# Reading an antibody interface with OstA, edit by edit

The target is the organic solvent tolerance protein OstA from Cyanobacteriota, or possibly one domain of it. The binding site lies mostly on beta strands, where hydrophobic side chains sit among polar and charged ones.

Target sequence: MPYGRFRFFATALAISCSAVAVATPTFPQQMGAQQNGNGQALSVRSDIQEADSKTGIVTARGNVVIVYPARQMQATATQAQYFSRERRIVLTGNAYVLQNGNSLRAETITYLVDEGRFIAVPNDNQQVESIYYITDQ

Starting antibody Fv: VH: QITLKESGPTLVKPTQTLTLTCTFSGFSFDKDIVMLSWIRQPPGKALEWLASIWPGGNANYNPSLKSRLTVTKDTSKNQVVLTMTNMDPVDTATYYCARVYFLYFDYWGQGTLVTVSS VL: DIQMTQSPSSLSTSVGDRVTITCRASQDINRNLAWYQQKPGKAPKLLIYDSSNLQSGVASRFSGSGSGTDFTFTISSLQPEDVATYFCQQGLNMPWTFGQGTKLEIK

Predicted complex (target, then binder):
Amino acid sequence: MPYGRFRFFATALAISCSAVAVATPTFPQQMGAQQNGNGQALSVRSDIQEADSKTGIVTARGNVVIVYPARQMQATATQAQYFSRERRIVLTGNAYVLQNGNSLRAETITYLVDEGRFIAVPNDNQQVESIYYITDQ
Amino acid sequence: QITLKESGPTLVKPTQTLTLTCTFSGFSFDKDIVMLSWIRQPPGKALEWLASIWPGGNANYNPSLKSRLTVTKDTSKNQVVLTMTNMDPVDTATYYCARVYFLYFDYWGQGTLVTVSS
Amino acid sequence: DIQMTQSPSSLSTSVGDRVTITCRASQDINRNLAWYQQKPGKAPKLLIYDSSNLQSGVASRFSGSGSGTDFTFTISSLQPEDVATYFCQQGLNMPWTFGQGTKLEIK
């Protein structure tokens, strides 16, 4: 079963003479394509993106913004990792997910793409915070 | 090129229902990573986000106005429609349709001034 | 709701001057902040997103900085066409909220 399409947008930022932001890999992306009716790919914006083709892990670092229209989802965090073989996204660092008006905030949020399920882990001395609006849909 | 245009009545009496239509072009709402939003600006005041609609038809509303707002889409016509009930003179504002891309409003319509008066 | 407060509310300065406008969020919004320009009678125009990234087609004299709660917008050398109201918007959380605006005029 194919996993969802996604696109990555990267800002190359050279902060020091020895630091070089590398060009991000381009994942297959279908502009305006529908998957499960709405077709939009999962898209990521961040300061730096790295892909390891051997492990299938894509890491986005710094000011991460994720938009996933097929799930009516947006998210922000300090870092995101996509584990393509497990079909799992891990958001770390003041992670915030908004999905169809419902919100979830934690230090770490794991999204299981195939299940559509979230797992949240708080900071030390904190609890996970979420807001759900109950609907008949 | 991306365009958005608001249309509808410019004068509404108190208690009436306002219906505004946003007609857009230059992008595919069903295929692009965008939302469409309604935002208003009372004369001389700050912008106020009213609602956004996802390509799948679900919408999010400003909680302060949620009971009065409905946003729907007609993808075959490239249109999004705002309905706002029980209009009052304080609702006099310029109403904008705007596109959301990665949390921000990257394209706006020209806006339409709606005056609510008896 | 996240409240956005701008300073100053108005500013009058000369062509060629450096302009600085600040925006403060009532809570940490990371870098999820945009700046807009609105000329009289016109729709807003996105200038800067994610605090410091220049929108395509926007002049390089415009810049932004900041993270957390405090943000700065700068025009390096004011031009006559920059007469407008400028305002910030937080993108972290719905309802998305805007600053009250800073009206910029030329002396």

Structures and outcomes here are computed, not measured: each effect reflects how one predicted interface scores against another. H: and L: mark the antibody's heavy and light chains, each numbered sequentially, and unprefixed residues belong to OstA.

At the start, H:Phe102 lies across Ser43, Val44, Arg45, Val65 and Val67, while L:Asp50 pairs with Arg45. Each variant is made from the best design so far, called the reference, and compared with it. Edits carry forward only when a variant becomes the reference.

## 1. H:Trp54→Tyr

H:Trp54→Tyr, in CDR-H2, scores below the reference. The tryptophan rests against Pro69, Gln72 and Met73, whereas the tyrosine variant cannot be placed reliably on OstA. A smaller, more polar ring may cover this patch less well.

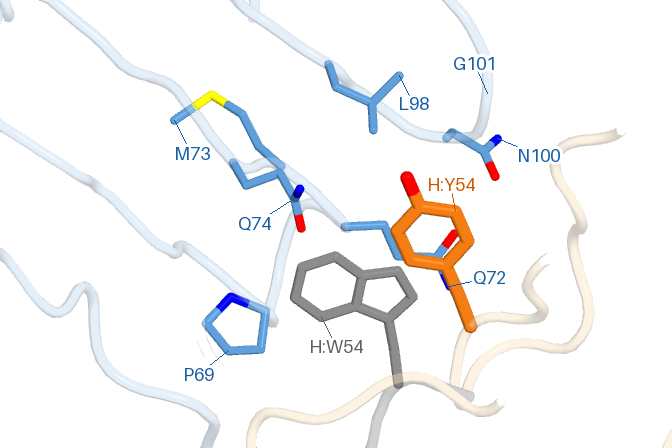
H:Trp54→Tyr near Pro69, Gln72 and Met73, with the old side chain gray, the new one orange and target residues blue. Only one of the repeated predictions is pictured each time, with dashes for its possible hydrogen bonds; the text goes by what most predictions agree on, which may be fewer bonds.

## 2. H:Tyr104→Glu

In CDR-H3, H:Tyr104→Glu is predicted to boost binding greatly. Tyrosine only grazes Arg45, but glutamate forms salt bridges with Arg5 and Arg45, so complementary charge probably drives the gain.

The antibody also shifts. H:Ile33 reaches Ala41, H:Tyr101 meets Arg5 and L:Asp28 gains a backbone hydrogen bond with Arg105, while L:Leu92 leaves Thr76. This variant becomes the reference.

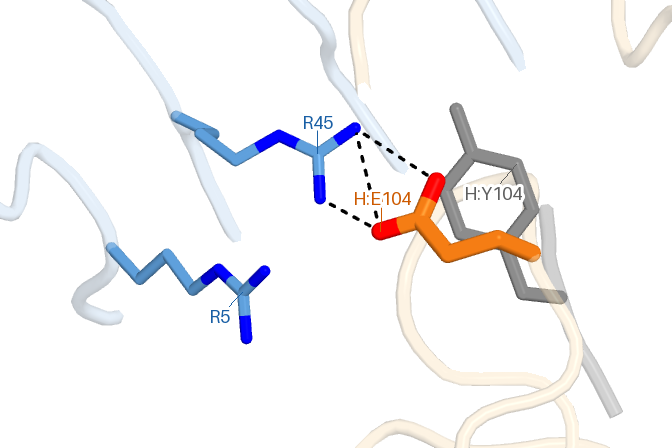
H:Tyr104→Glu beside Arg5 and Arg45.

## 3. L:Arg31→Thr

With L:Arg31→Thr in CDR-L1, the design scores far below the reference. Threonine keeps the hydrogen bond to Asn63 but lacks arginine's packing against it, and a backbone hydrogen bond between L:Leu92 and Gln74 disappears. The longer side chain may help seat the light chain.

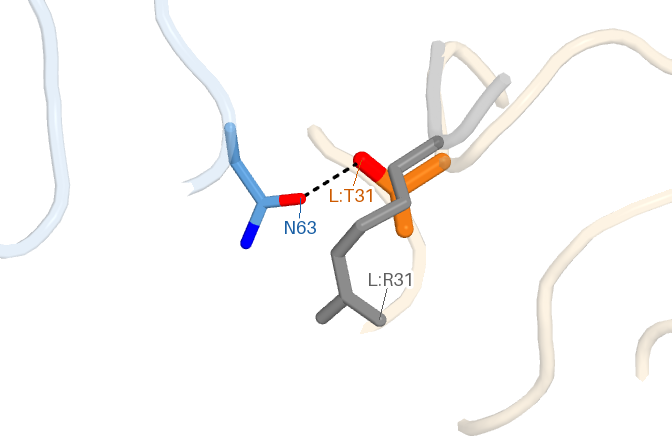
L:Arg31→Thr next to Asn63.

## 4. H:Trp54→Phe and L:Asn30→Gln

Together, H:Trp54→Phe and L:Asn30→Gln are predicted to diminish binding sharply. In the reference, the tryptophan covers Val67, Pro69 and Gln72, and the CDR-L1 asparagine hydrogen-bonds to Thr76 and Asn94. Both edits look conservative, yet the variant has no dependable pose, and this comparison cannot divide the blame.

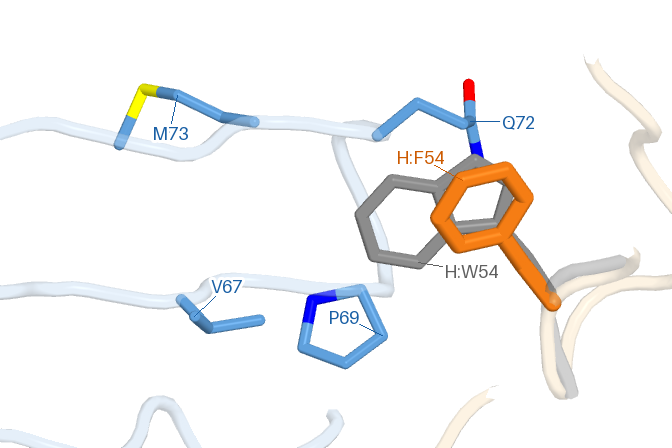
H:Trp54→Phe near Val67, Pro69 and Gln72, with the variant laid onto the reference pose.

## 5. H:Leu103→Gln and L:Leu92→Gly

Pairing H:Leu103→Gln in CDR-H3 with L:Leu92→Gly in CDR-L3 scores about level with the reference. The glutamine keeps leucine's contact with Val65 but not Gln74. The glycine only brushes Thr76 and Tyr96, where leucine leans on Tyr96 and shares a backbone hydrogen bond with Gln74.

As the pose moves, H:Trp54 gains Met73 and Gln74, H:Phe102 gains a backbone hydrogen bond with Gln74, and H:Ile33 loses Arg7, Ala41 and Pro69. Gains and losses seem to cancel, and neither edit is kept.

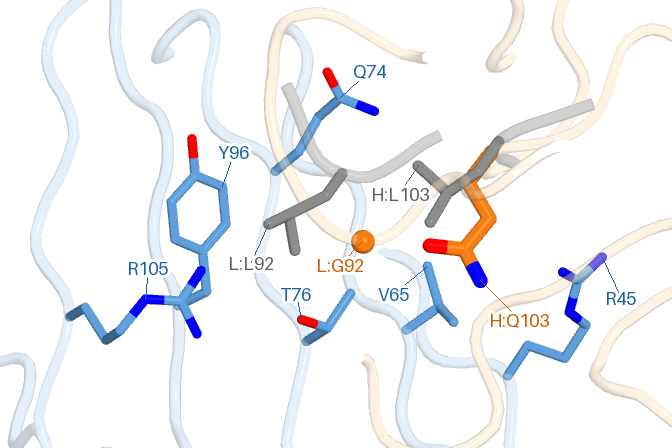
H:Leu103→Gln and L:Leu92→Gly among Val65, Gln74, Thr76 and Tyr96.

## 6. H:Asn60→Phe

The CDR-H2 edit H:Asn60→Phe scores far below the reference. Asparagine hydrogen-bonds to Asn100 in a target loop, and with phenylalanine the antibody's placement becomes uncertain. The ring cannot supply that bond and may also be too bulky.

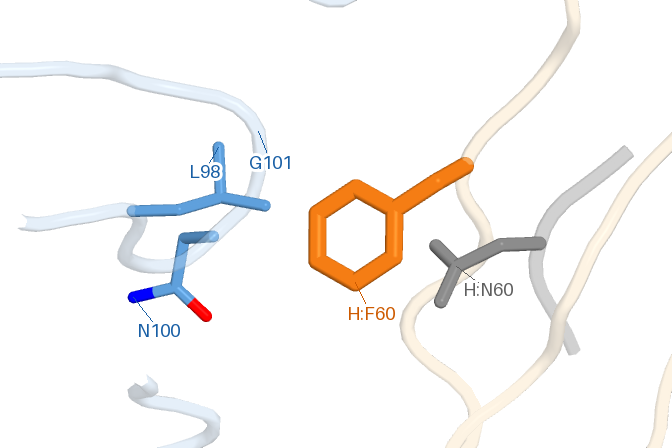
H:Asn60→Phe near Leu98, Asn100 and Gly101.

## 7. L:Tyr49→Arg

L:Tyr49→Arg, a framework edit, leaves predicted binding essentially unchanged. Tyrosine lies against Arg5 and Arg45 and hydrogen-bonds to Arg5. Arginine still touches Arg45 but brings a like charge close, and H:Tyr101 also loses Arg5. These contacts look less favorable and do not explain the tie. The tyrosine stays.

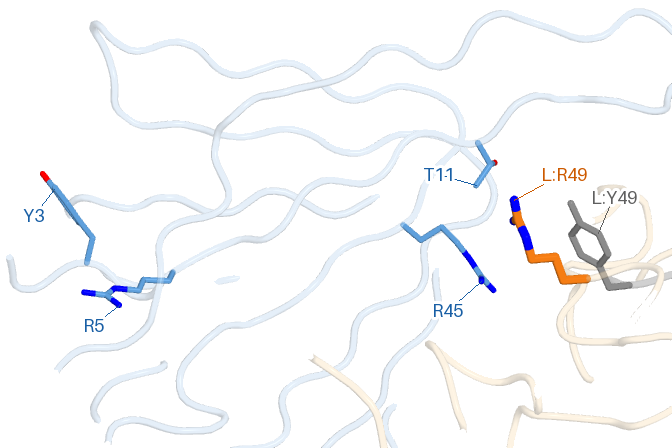
L:Tyr49→Arg with Tyr3, Arg5, Thr11 and Arg45.

## 8. H:Phe102→Leu

H:Phe102→Leu, in CDR-H3, is predicted to diminish binding greatly. The reference's ring spans Ser43, Val44, Arg45 and Val65, while the leucine variant yields no trustworthy arrangement. Both residues are hydrophobic, which suggests that the ring's breadth and flatness matter on these strands.

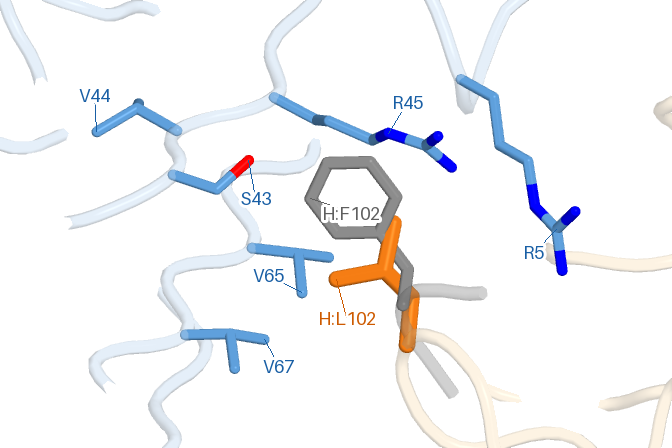
H:Phe102→Leu over Ser43, Val44, Arg45 and Val65.

## 9. H:Ile33→Thr

The variant with H:Ile33→Thr in CDR-H1 scores above the reference. Isoleucine merely rests against Arg7, Ala41, Ser43 and Pro69. Threonine hydrogen-bonds to Arg7 and Ser43 while nestling against Ser43, Val67 and Pro69. Having both a hydroxyl and a methyl group probably suits this partly polar spot. This is the new reference.

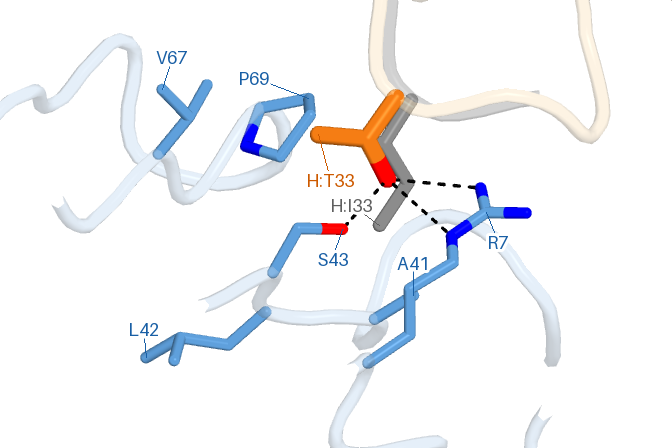
H:Ile33→Thr among Arg7, Ser43, Val67 and Pro69.

## 10. H:Asp30→Val and H:Trp54→Gln

Combined, H:Asp30→Val and H:Trp54→Gln score far below the reference. The CDR-H1 aspartate has no consistent target contact, whereas the tryptophan covers Val67, Pro69 and Gln72. Losing the ring is the likelier cause, but the edits are not separated and the new pose is too uncertain to read.

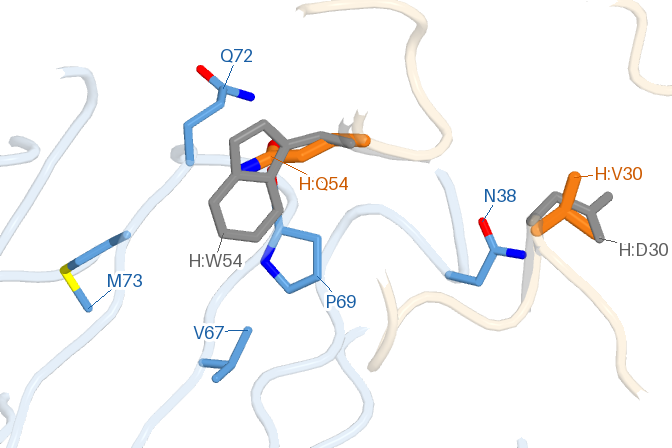
H:Asp30→Val and H:Trp54→Gln laid onto the reference pose, with Asn38, Val67, Pro69 and Gln72.

## 11. H:Lys31→Tyr and H:Thr33→Ile

In CDR-H1, H:Lys31→Tyr plus H:Thr33→Ile is predicted to diminish binding. Tyrosine reaches Asn38, where lysine has no lasting partner. Isoleucine still meets Ser43 and Pro69 but gives up Val67 and the hydrogen bonds to Arg7 and Ser43. Variant 9 points to this reversal as the cost, though the tyrosine's own effect is unknown.

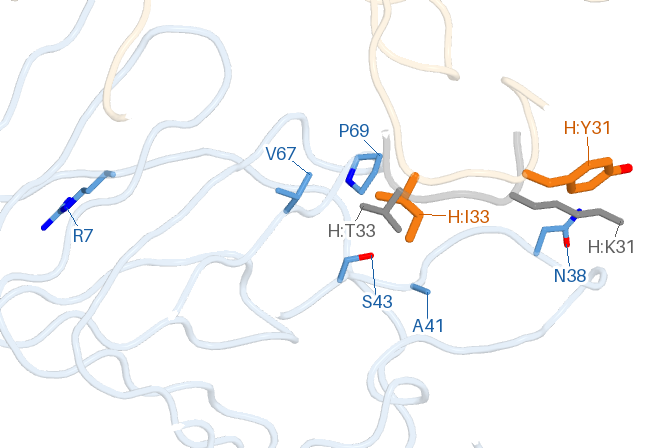
H:Lys31→Tyr and H:Thr33→Ile near Arg7, Asn38, Ser43 and Pro69.

## 12. H:Trp54→Phe

On its own, H:Trp54→Phe scores below the reference. Phenylalanine retains Pro69 and Gln72 but loses Val67, as does H:Thr33. Tryptophan's larger ring system appears to provide reach that a single ring lacks.

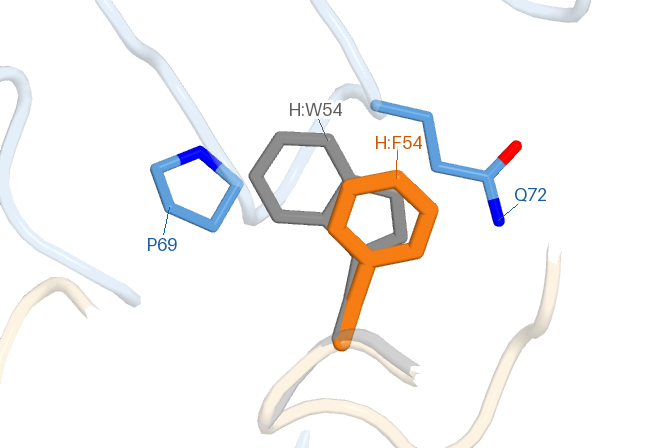
H:Trp54→Phe beside Pro69 and Gln72, with the reference antibody laid onto the new pose.

## 13. H:Pro55→Tyr

Next door in CDR-H2, H:Pro55→Tyr is predicted to diminish binding. Proline lightly touches Pro69, while tyrosine finds no stable contact. The antibody shifts and H:Thr33 loses Val67. Proline's rigidity may help shape the loop more than its slight contact suggests.

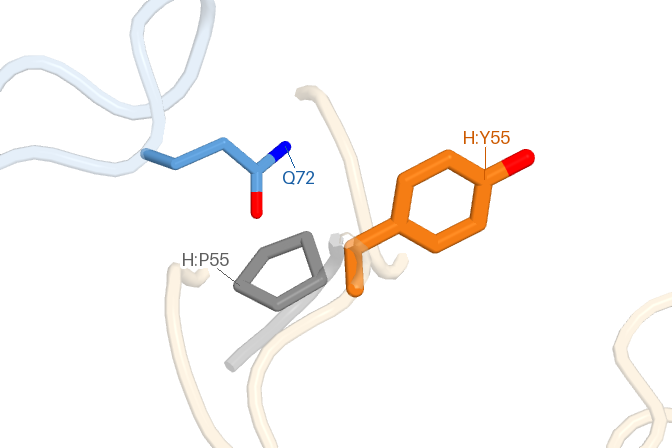
H:Pro55→Tyr with Gln72, showing the reference antibody laid onto the new pose.

## 14. H:Trp54→Phe and H:Phe102→Val

A variant carrying H:Trp54→Phe and H:Phe102→Val scores far below the reference. The original rings both touch Val67, with the tryptophan extending to Pro69 and Gln72 and the phenylalanine to Ser43, Val44, Arg45 and Val65. Shrinking both leaves no reliable pose. The drop exceeds that of variant 12, so the valine probably adds to the damage.

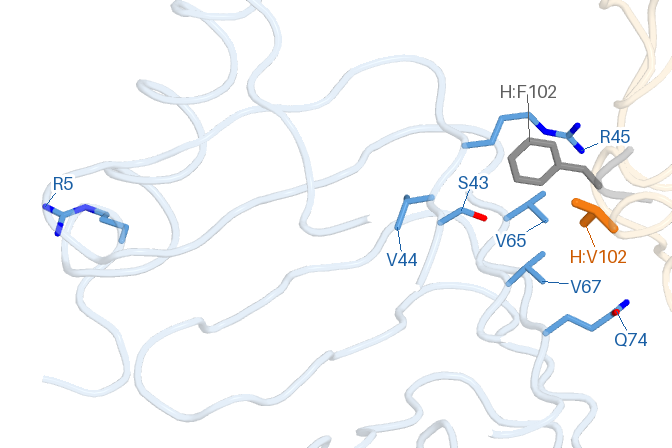
H:Phe102→Val with Ser43, Arg45, Val65 and Val67.

## 15. L:Asn32→Thr and L:Asn53→Lys

L:Asn32→Thr in CDR-L1 and L:Asn53→Lys in CDR-L2 are together predicted to boost binding. Threonine sits against Thr76, just as asparagine does. Lysine trades a glancing contact with Pro2 for a salt bridge with Asp47. That charge pair is a plausible explanation, although neither edit is tested alone. Both enter the reference.

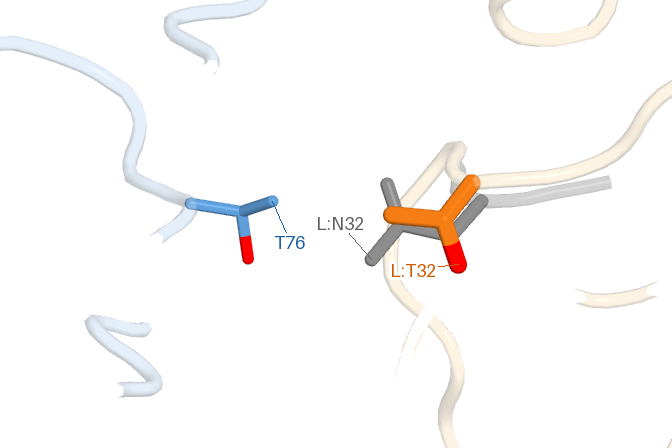
L:Asn32→Thr next to Thr76.

## 16. H:Phe102→Leu

Applied to this updated design, H:Phe102→Leu scores below the reference. Leucine keeps Ser43, Arg45, Val65 and Val67 but misses Val44. The packing of H:Thr33 moves from Ser43 and Val67 to Ala41 and Leu42, and L:Asp28 loses its salt bridge with Arg105. The penalty is milder than in variant 8, perhaps because the intervening edits steady the complex, but phenylalanine stays.

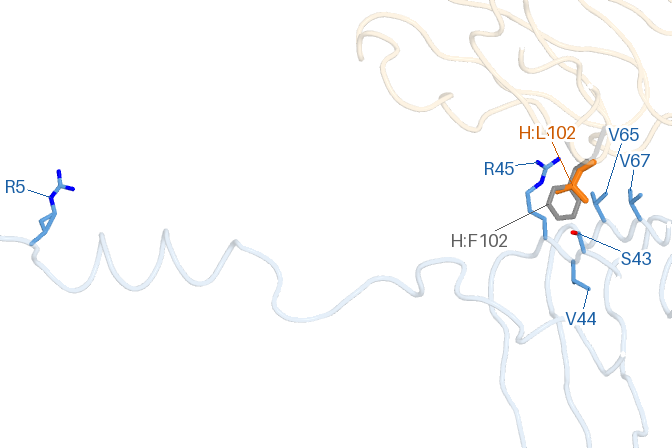
H:Phe102→Leu among Ser43, Val44, Arg45, Val65 and Val67.

## What OstA wants from a binder

The best design overall is variant 15, which scores far above the start and has a confidently predicted interface. It carries H:Ile33→Thr, H:Tyr104→Glu, L:Asn32→Thr and L:Asn53→Lys.

Final antibody Fv: VH: QITLKESGPTLVKPTQTLTLTCTFSGFSFDKDTVMLSWIRQPPGKALEWLASIWPGGNANYNPSLKSRLTVTKDTSKNQVVLTMTNMDPVDTATYYCARVYFLEFDYWGQGTLVTVSS VL: DIQMTQSPSSLSTSVGDRVTITCRASQDINRTLAWYQQKPGKAPKLLIYDSSKLQSGVASRFSGSGSGTDFTFTISSLQPEDVATYFCQQGLNMPWTFGQGTKLEIK

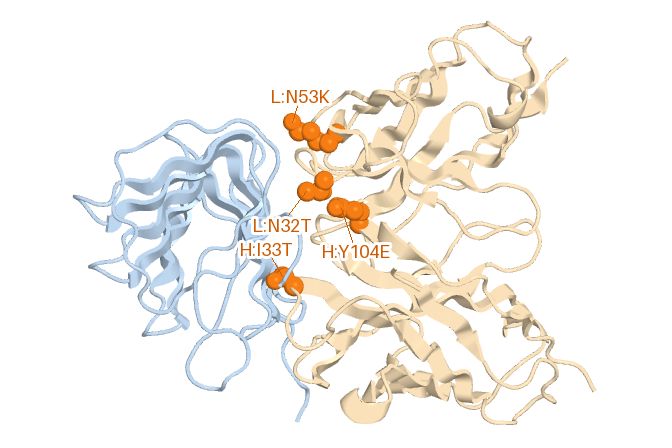
The final complex, with OstA pale blue, the antibody pale orange and side chains that differ from the start as orange spheres.

The predictions favor broad aromatic side chains at the core: H:Phe102 across the strands bearing Val44, Val65 and Val67, and H:Trp54 over Val67, Pro69 and Gln72. Beside them, they prefer the small, polar H:Thr33, which both packs and hydrogen-bonds to Ser43.

Around that core, they favor complementary charge. The clearest case is H:Glu104, which joins L:Asp50 at Arg45. L:Lys53 pairs with Asp47 and L:Asp28 with Arg105, though neither is tested alone. Contacts with Arg5 and Arg7 do not persist in the final model, so they are less dependable anchors.

The tested swap at L:Tyr49 and the paired swaps at H:Leu103 and L:Leu92 are tolerated without benefit. The predictions argue against shrinking either core aromatic, shortening L:Arg31 to threonine, or putting bulky rings in place of H:Pro55 or H:Asn60.